Client: Which surface of the target does this binder cover?

Consultant: Mainly one face of the first helix of a Chloroflexota nucleoside deaminase, along with a neighbouring strand. Every structure and effect here is predicted; no binding measurements are involved.

Client: The target sequence is: MDQFMRAALDEAKRGGAQGGIPIGAVLVNEGRIVARGHNRRIQDSAPVMHGEINCLYNAGKTVDSFQGMAIYSTLMPCHMCAGAIIQFGITRVYAGESETFDEGRRMLERHGIEVVDMDLDEAKQLMRDFIAANPSQWNQDIGKE

The starting 63-residue minibinder is: QEYDASLYTKAEAKEYADDFKELAKKLGGEVTVEAFRAFFGDYLTEAVNKVMPEESLEDYLKQ

Backbone model:
Amino acid sequence: MDQFMRAALDEAKRGGAQGGIPIGAVLVNEGRIVARGHNRRIQDSAPVMHGEINCLYNAGKTVDSFQGMAIYSTLMPCHMCAGAIIQFGITRVYAGESETFDEGRRMLERHGIEVVDMDLDEAKQLMRDFIAANPSQWNQDIGKE
Amino acid sequence: QEYDASLYTKAEAKEYADDFKELAKKLGGEVTVEAFRAFFGDYLTEAVNKVMPEESLEDYLKQ
């Protein structure tokens, strides 16, 4: 398994251990992790704090620009996170899976961003287990409730 | 992919260990390296052990 996606999965598990939605992300530049984060919707009562957004929030504490960097997310980004990725010049997205959710993929691709779906069973299983136990919280996070 | 312990700082390793301790307390589970490994897997467990050379993960979890 790719070491950066492993690190994103570790963040997802960490967030899940706190009772959160198990989605993690890492930001990578020149073969190094610049920042990491996980979905904090539940932990911080912050609906917009998806894993990608939390990752970029943490990155901003140490760097001024995300131009040309790559982001690894355990789940294909939503439209909100895709917008942030596009806005700040991130050029590559590696998704752990898109079975659970794939709505930002087309937006990213239309803006010339390289999108790789790694289709990982471990990433899928984290989300399946969470959704089975917490269907309302998941539906709220994707705007269905 | 090559294993790279430099992906984690000592502070990050402690955050993972602290979060696991809280999970184990809530669920009444064991606070052991074996339980940590069962939850996070071999890769993170080995990475954490390497960046905590003066406080093995086992000793840190016992705190």
């Amino acid at each position: 398994m790719d070491q950066f996606m492993r690190a994103a999965l570790d963040e997802a598990k960490r967030g899940g251990a706190q009772g959160g939605i198990p989605i993690g992300a890492v930001l990578v530049n020149e073969g190094r992790i610049v920042a990491r984060g996980h979905n904090r919707r539940i932990q911080d009562s912050a609906p917009v704090m998806h894993g990608e957004i939390n990752c970029l929030y943490n990155a901003g504490k140490t760097v001024d620009s995300f131009q040309g960097m790559a982001i690894y997310s355990t789940l294909m980004p939503c439209h909100m996170c895709a917008g942030a990725i596009i806005q700040f010049g991130i050029t590559r997205v590696y998704a752990g899976e898109s079975e659970t959710f794939d709505e930002g993929r087309r937006m990213l691709e239309r803006h010339g961003i390289e999108v790789v779906d790694m289709d990982l069973d471990e990433a899928k299983q984290l989300m399946r287990d969470f959704i089975a136990a917490n269907p309302s919280q998941w539906n709220q996070d994707i705007g269905k409730e | 992919q090559e294993y790279d312990a430099s992906l984690y700082t000592k502070a990050e390793a402690k955050e993972y260990a602290d979060d696991f301790k809280e999970l184990a307390k809530k669920l009444g589970g064991e606070v052991t390296v074996e339980a940590f490994r069962a939850f996070f897997g071999d890769y993170l467990t080995e990475a954490v052990n390497k960046v905590m050379p003066e406080e093995s993960l086992e000793d840190y979890l016992k705190q």

The first variant combines Asp4Glu, Ser6Ala and Leu44Ile. Binder Asp4 and Ser6 graze target Gln3 and Arg32, and Leu44 rests on target Asp10. Does it bind more tightly?

Consultant: No, predicted binding is far weaker, with no reliable placement on the target. Isoleucine branches closer to the backbone and may fit helix 3 poorly, but any of the three could be responsible.

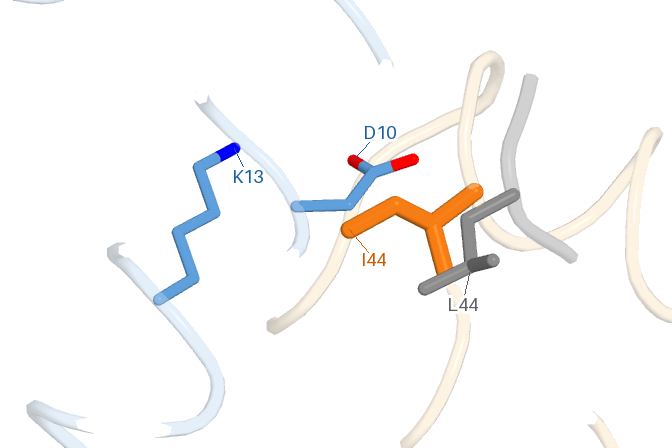
Leu44Ile overlaid on the earlier pose near target Asp10 and Lys13, with the old side chain gray, the new one orange and target residues blue. The close-ups each come from a single predicted structure, whose polar contacts are dashed; the text counts only contacts that most of the models share.

Client: Binder Gly41 sits in a loop without a lasting target contact. Does Gly41Asp improve binding?

Consultant: Yes, predicted binding goes up, and this becomes the current lead. Asp41 forms a salt bridge with target Arg6, which probably outweighs the nearby negative charge of target Asp10 and two contacts lost elsewhere.

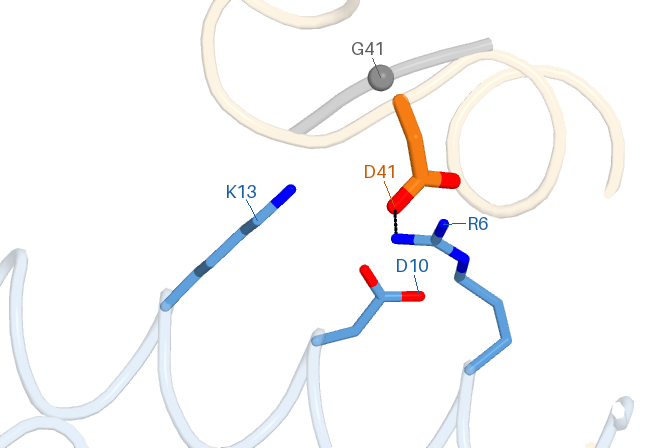
Gly41Asp with target Arg6, Asp10 and Lys13.

Client: Binder Asp19, in helix 1, salt-bridges target Arg14 and hydrogen-bonds to Gln18. Is binding better after Asp19Gln, or not?

Consultant: It is predicted to be much worse. Gln19 still touches both residues, but the salt bridge goes, as does a hydrogen bond from binder Tyr16 to the target Asp10 backbone. The longer side chain may sit awkwardly here.

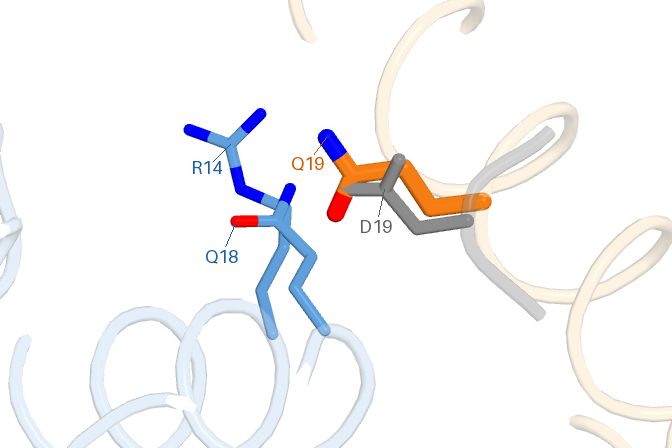
Asp19Gln with target Arg14 and Gln18.

Client: Next come Asp19Ala, Gly29Lys, Phe40Tyr and Asp59Ser. Besides Asp19, only binder Phe40 touches the target, lying against Lys13 and Arg14 with a backbone hydrogen bond to Lys13. Is this likely to be harmful?

Consultant: No, the predicted benefit is large, and all four carry forward. Tyr40 keeps those contacts, Ala19 rests on target Arg14, and binder Glu15 regains its packing there, although Tyr16 loses its bonds to the target backbone. No single mutation can take the credit, but the salt bridge at 19 appears dispensable.

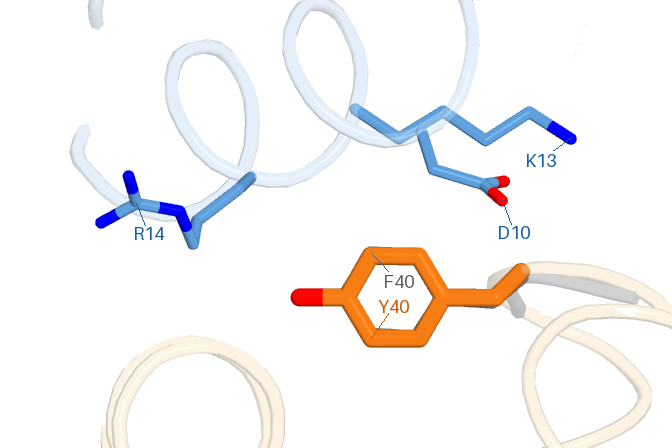
Phe40Tyr with target Asp10, Lys13 and Arg14.

Client: What is the net effect of Ala13Ile, Val48Ala and Pro53Gly? None of these binder positions holds a target contact.

Consultant: A net gain in predicted binding, making this the current lead. The new residues also stay off the target, so contacts don't explain it.

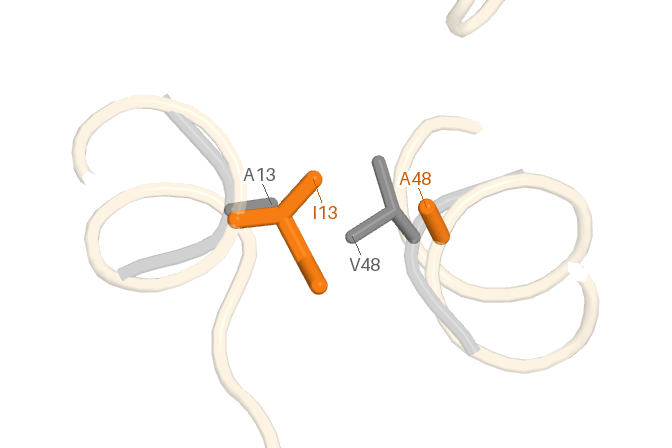
Ala13Ile and Val48Ala, with no target residue close enough to draw.

Client: Would you expect Ala24Gln, at a binder helix 1 position clear of the target, to loosen the hold?

Consultant: No, the modelled hold is about the same. Gln24 finds no partner on the target, and the lead keeps alanine.

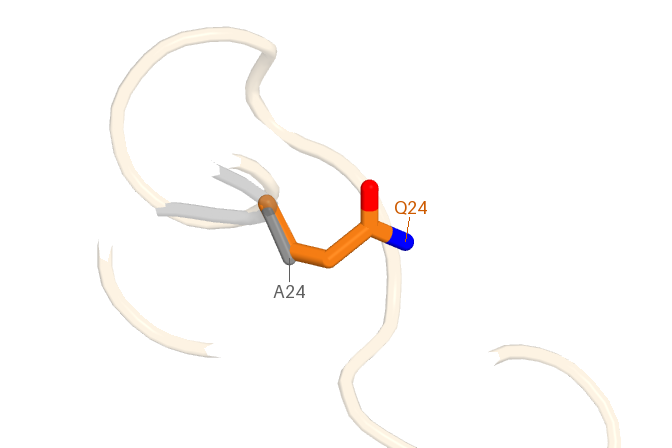
Ala24Gln, with no target residue close enough to draw.

Client: Binder Lys14, in the same helix, also lacks a steady contact. Does Lys14Tyr bind more tightly?

Consultant: No, predicted binding is much weaker. Tyr14 stays off the target, but binder Tyr40 loses its packing on target Arg14, while Phe39 gains a backbone hydrogen bond to target Lys13. The ring may disturb the binder's helices indirectly.

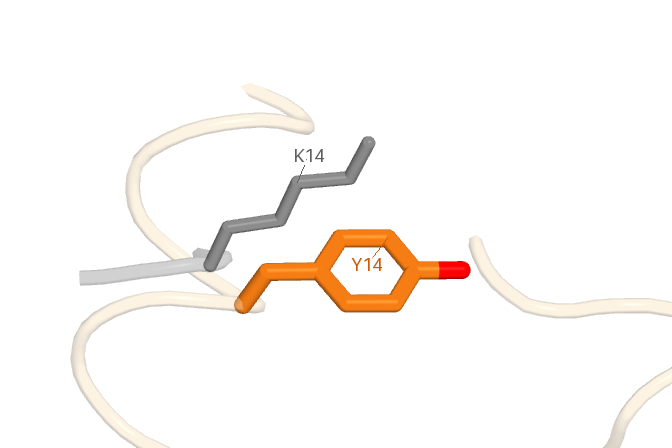
Lys14Tyr, with no target residue close enough to draw.

Client: Now Tyr16Glu, Ala19Glu, Phe39Trp and Tyr40Phe. Binder Tyr16 covers target Asp10, Glu11 and Arg14 and hydrogen-bonds to Glu11. Phe39 lies on Lys13 and Ala17, while Ala19 and Tyr40 meet Arg14. Does binding improve?

Consultant: No, it is predicted to be far worse, and no dependable pose emerges. Replacing a ring with an acid beside two target acids is a plausible cause, though the four mutations can't be separated.

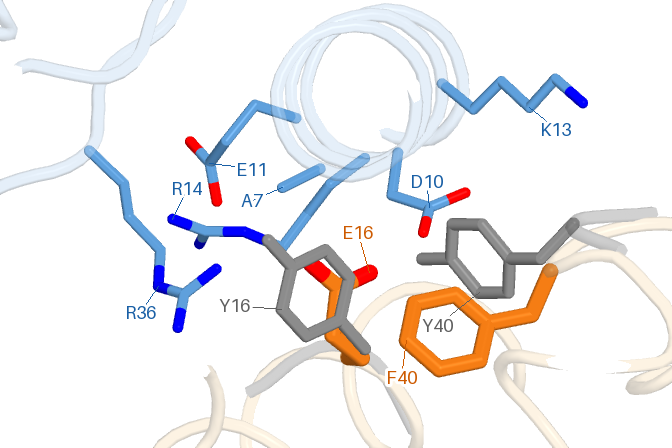
Tyr16Glu and Tyr40Phe overlaid on the earlier pose, with target Asp10, Glu11, Lys13 and Arg14.

Client: Is binding better with Tyr16Asp alone, replacing that same ring?

Consultant: No, the prediction is far worse. Asp16 salt-bridges target Arg14 but leaves Asp10 and Glu11. The binder shifts, and its Glu15 loses Arg14 while Leu7 loses target Gln3. A small acid apparently can't replace the ring's broad packing.

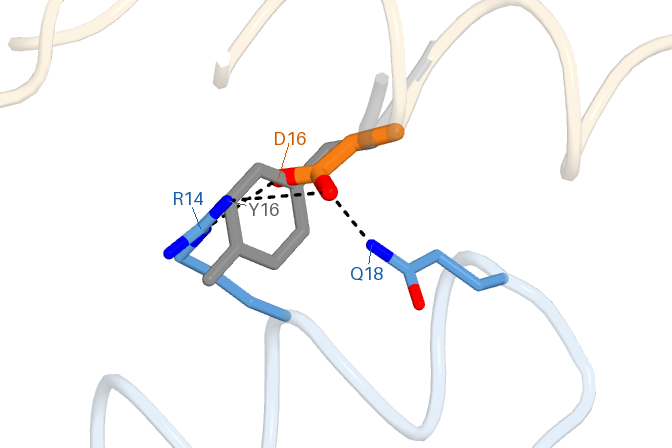
Tyr16Asp with target Arg14 and Gln18, the old binder overlaid on the new pose.

Client: Is Phe39Gly likely to be harmful? That helix 2 ring lies across target Lys13 and Ala17.

Consultant: Yes, the predicted harm is large. Gly39 only brushes Lys13. The ring probably supplies nonpolar packing against the alanine and the lysine's carbon chain, and glycine may also weaken the helix.

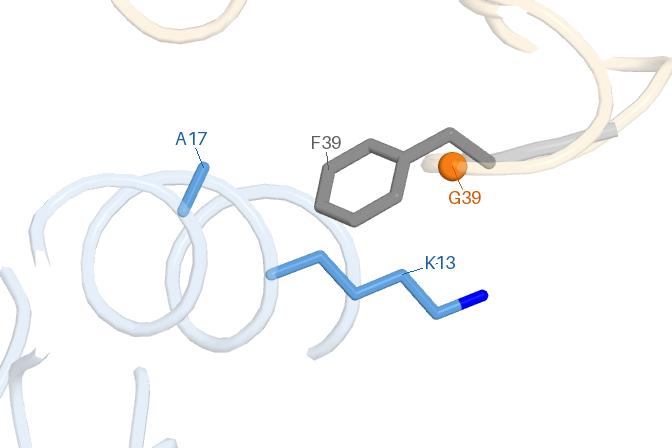
Phe39Gly with target Lys13 and Ala17.

Client: What is the net effect of Tyr8Phe, Tyr16Phe and Tyr40Phe? Binder Tyr8 leans on target Arg36, and the other two flank target Arg14.

Consultant: A large net loss in predicted binding. All three rings keep their packing, and the only contact lost is the hydrogen bond from 16 to target Glu11. This variant can't tell us which hydroxyl matters.

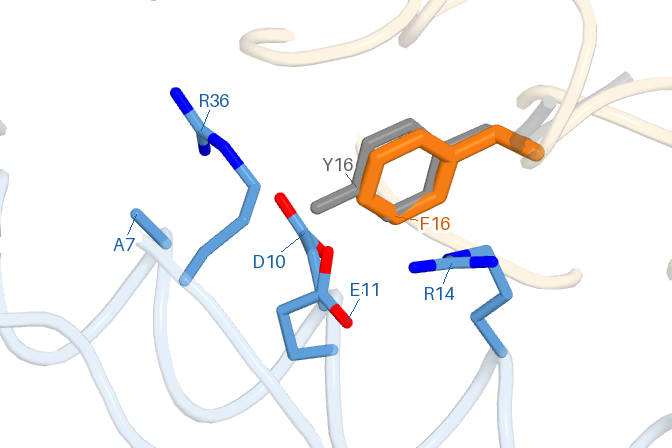
Tyr16Phe with target Asp10, Glu11, Arg14 and Arg36.

Client: Would Asp4Ser, Glu12Phe and Leu44Phe loosen the hold? Binder Asp4 grazes target Gln3, Glu12 salt-bridges Arg36, and Leu44 rests on Asp10.

Consultant: Yes, the predicted hold loosens greatly, leaving no trustworthy pose. Losing the charge pair or crowding position 44 could each contribute.

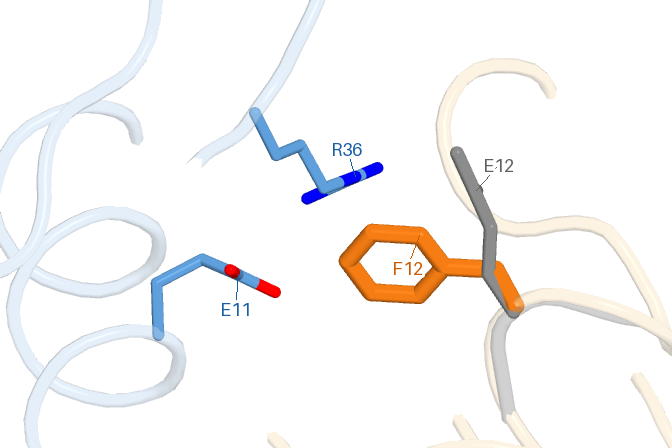
Glu12Phe overlaid on the earlier pose, with target Glu11 and Arg36.

Client: Binder Leu23, in helix 1, sits against target Ala17. Does Leu23Gly bind more tightly?

Consultant: No, predicted binding is essentially unchanged, so Leu23 stays. Gly23 hardly reaches Ala17, while binder Glu22 gains a hydrogen bond to target Gln18. That may compensate, or this edge contact may matter little.

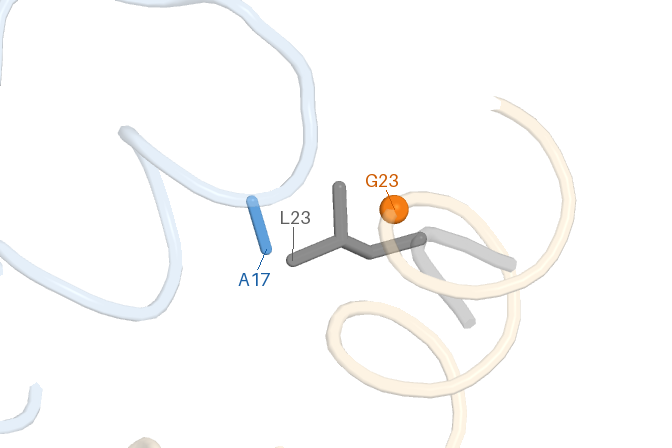
Leu23Gly with target Ala17.

Client: Do Tyr16Phe, Ala47Val and Lys50Glu improve binding? Tyr16 still packs on the target helix and bonds to Glu11; the two helix 3 positions have no steady contact.

Consultant: Yes, predicted binding rises, and this becomes the current lead. Phe16 keeps the packing without the hydrogen bond, and 47 and 50 remain off the target. Binder Asp41 adds a salt bridge to target Lys13, and Tyr43 now packs and hydrogen-bonds with Gln3. The credit can't be divided, but the hydroxyl at 16 looks expendable, which points to 8 or 40 in the earlier triple phenylalanine variant.

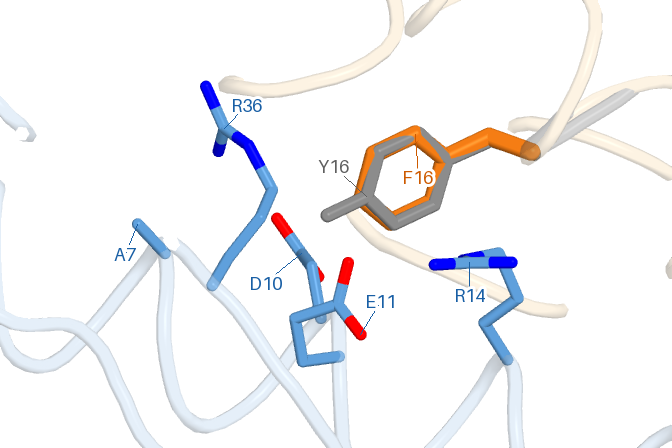
Tyr16Phe with target Ala7, Asp10, Glu11 and Arg14.

Client: Is binding better after Leu7Ile, Glu12Asp and Asp41Glu? Binder Leu7 nestles against target Gln3, Phe4 and Ile33, with a backbone hydrogen bond to Arg36. Glu12 pairs with Arg36, and Asp41 with Arg6 and Lys13.

Consultant: No, it is predicted to be worse. Ile7 only skims Gln3 and Ile33, and Glu41 loses both salt bridges while staying near target Asp10. Asp12 keeps its bridge, and binder Tyr8 and Glu15 gain contacts, so side-chain shape at 7 and length at 41 are the likelier causes.

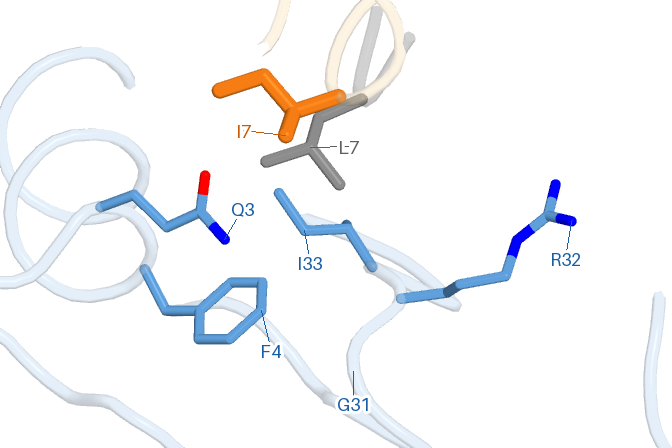
Leu7Ile with target Gln3, Phe4 and Ile33.

Client: Are Tyr8His, Glu12Tyr and Ala19Asp likely to be harmful? Binder Tyr8 and Glu12 both meet target Arg36, and Ala19 touches Arg14.

Consultant: Yes, severely so in the prediction. His8 loses contact, and Tyr12 trades the salt bridge for hydrogen bonds to target Glu11 and Arg36. Asp19 restores its bonds to Arg14 and Gln18, but apparently can't offset the changes around Arg36.

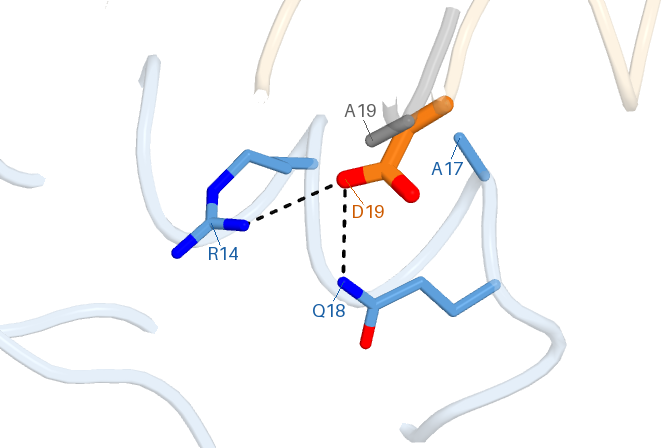
Ala19Asp with target Arg14, Ala17 and Gln18.

Client: What is the net effect of Glu12Gln alone, at that salt bridge to target Arg36?

Consultant: A net loss in predicted binding. Gln12 scarcely reaches Arg36, and binder Tyr40 slips off target Asp10. Glutamine is about the size of glutamate, so the charge is probably what counts.

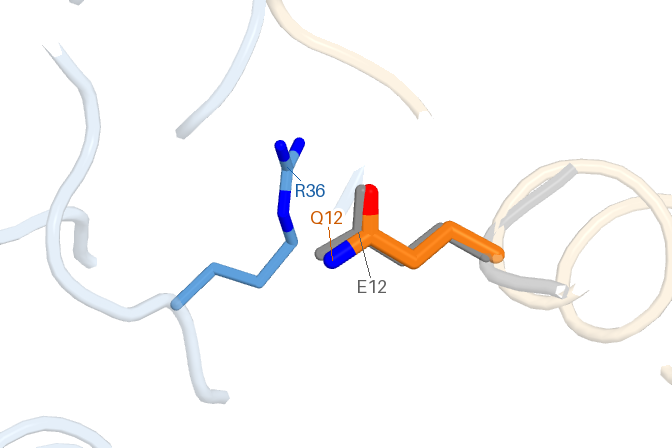
Glu12Gln with target Arg36.

Client: Which design comes out best overall?

Consultant: The lead that gained Tyr16Phe, Ala47Val and Lys50Glu. It has a confidently modelled interface and is predicted to bind far better than the start.

Its sequence is: QEYDASLYTKAEIKEFADAFKELAKKLGKEVTVEAFRAFYDDYLTEVANEVMGEESLESYLKQ

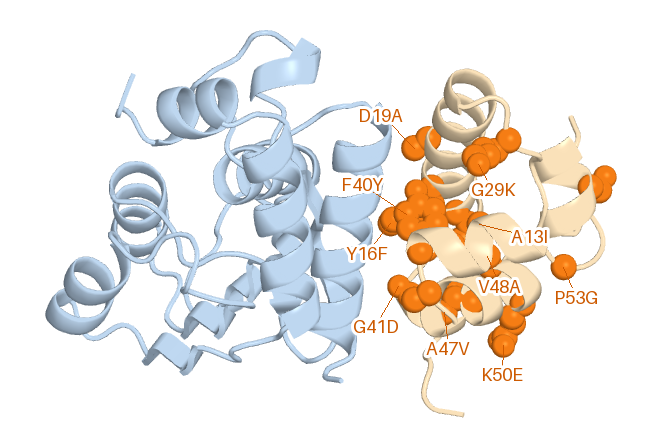
The final complex, with the target pale blue, the binder pale orange and side chains that differ from the start as orange spheres.

Client: So what does this target want from a binder?

Consultant: The predictions favor aromatic rings along the target's first helix, with acids reaching its basic residues. That means phenylalanine or tyrosine at binder 16 over target Asp10, Glu11 and Arg14, and Phe39 over Lys13 and Ala17. They favor Asp41 for target Arg6 and Lys13, and an acid at 12 for Arg36, while the best design also keeps Glu15 for Arg14 and Tyr43 against Gln3 and Arg6. Leu7, Tyr8, Ala19, Tyr40 and Leu44 are worth retaining, though that evidence comes from combined mutations. Position 23 looks tolerant.

Avoid an acid at 16, glycine at 39, glutamine at 19 and a neutral residue at 12. Take care away from the interface too, since tyrosine at binder 14 sharply lowers predicted binding without any steady target contact.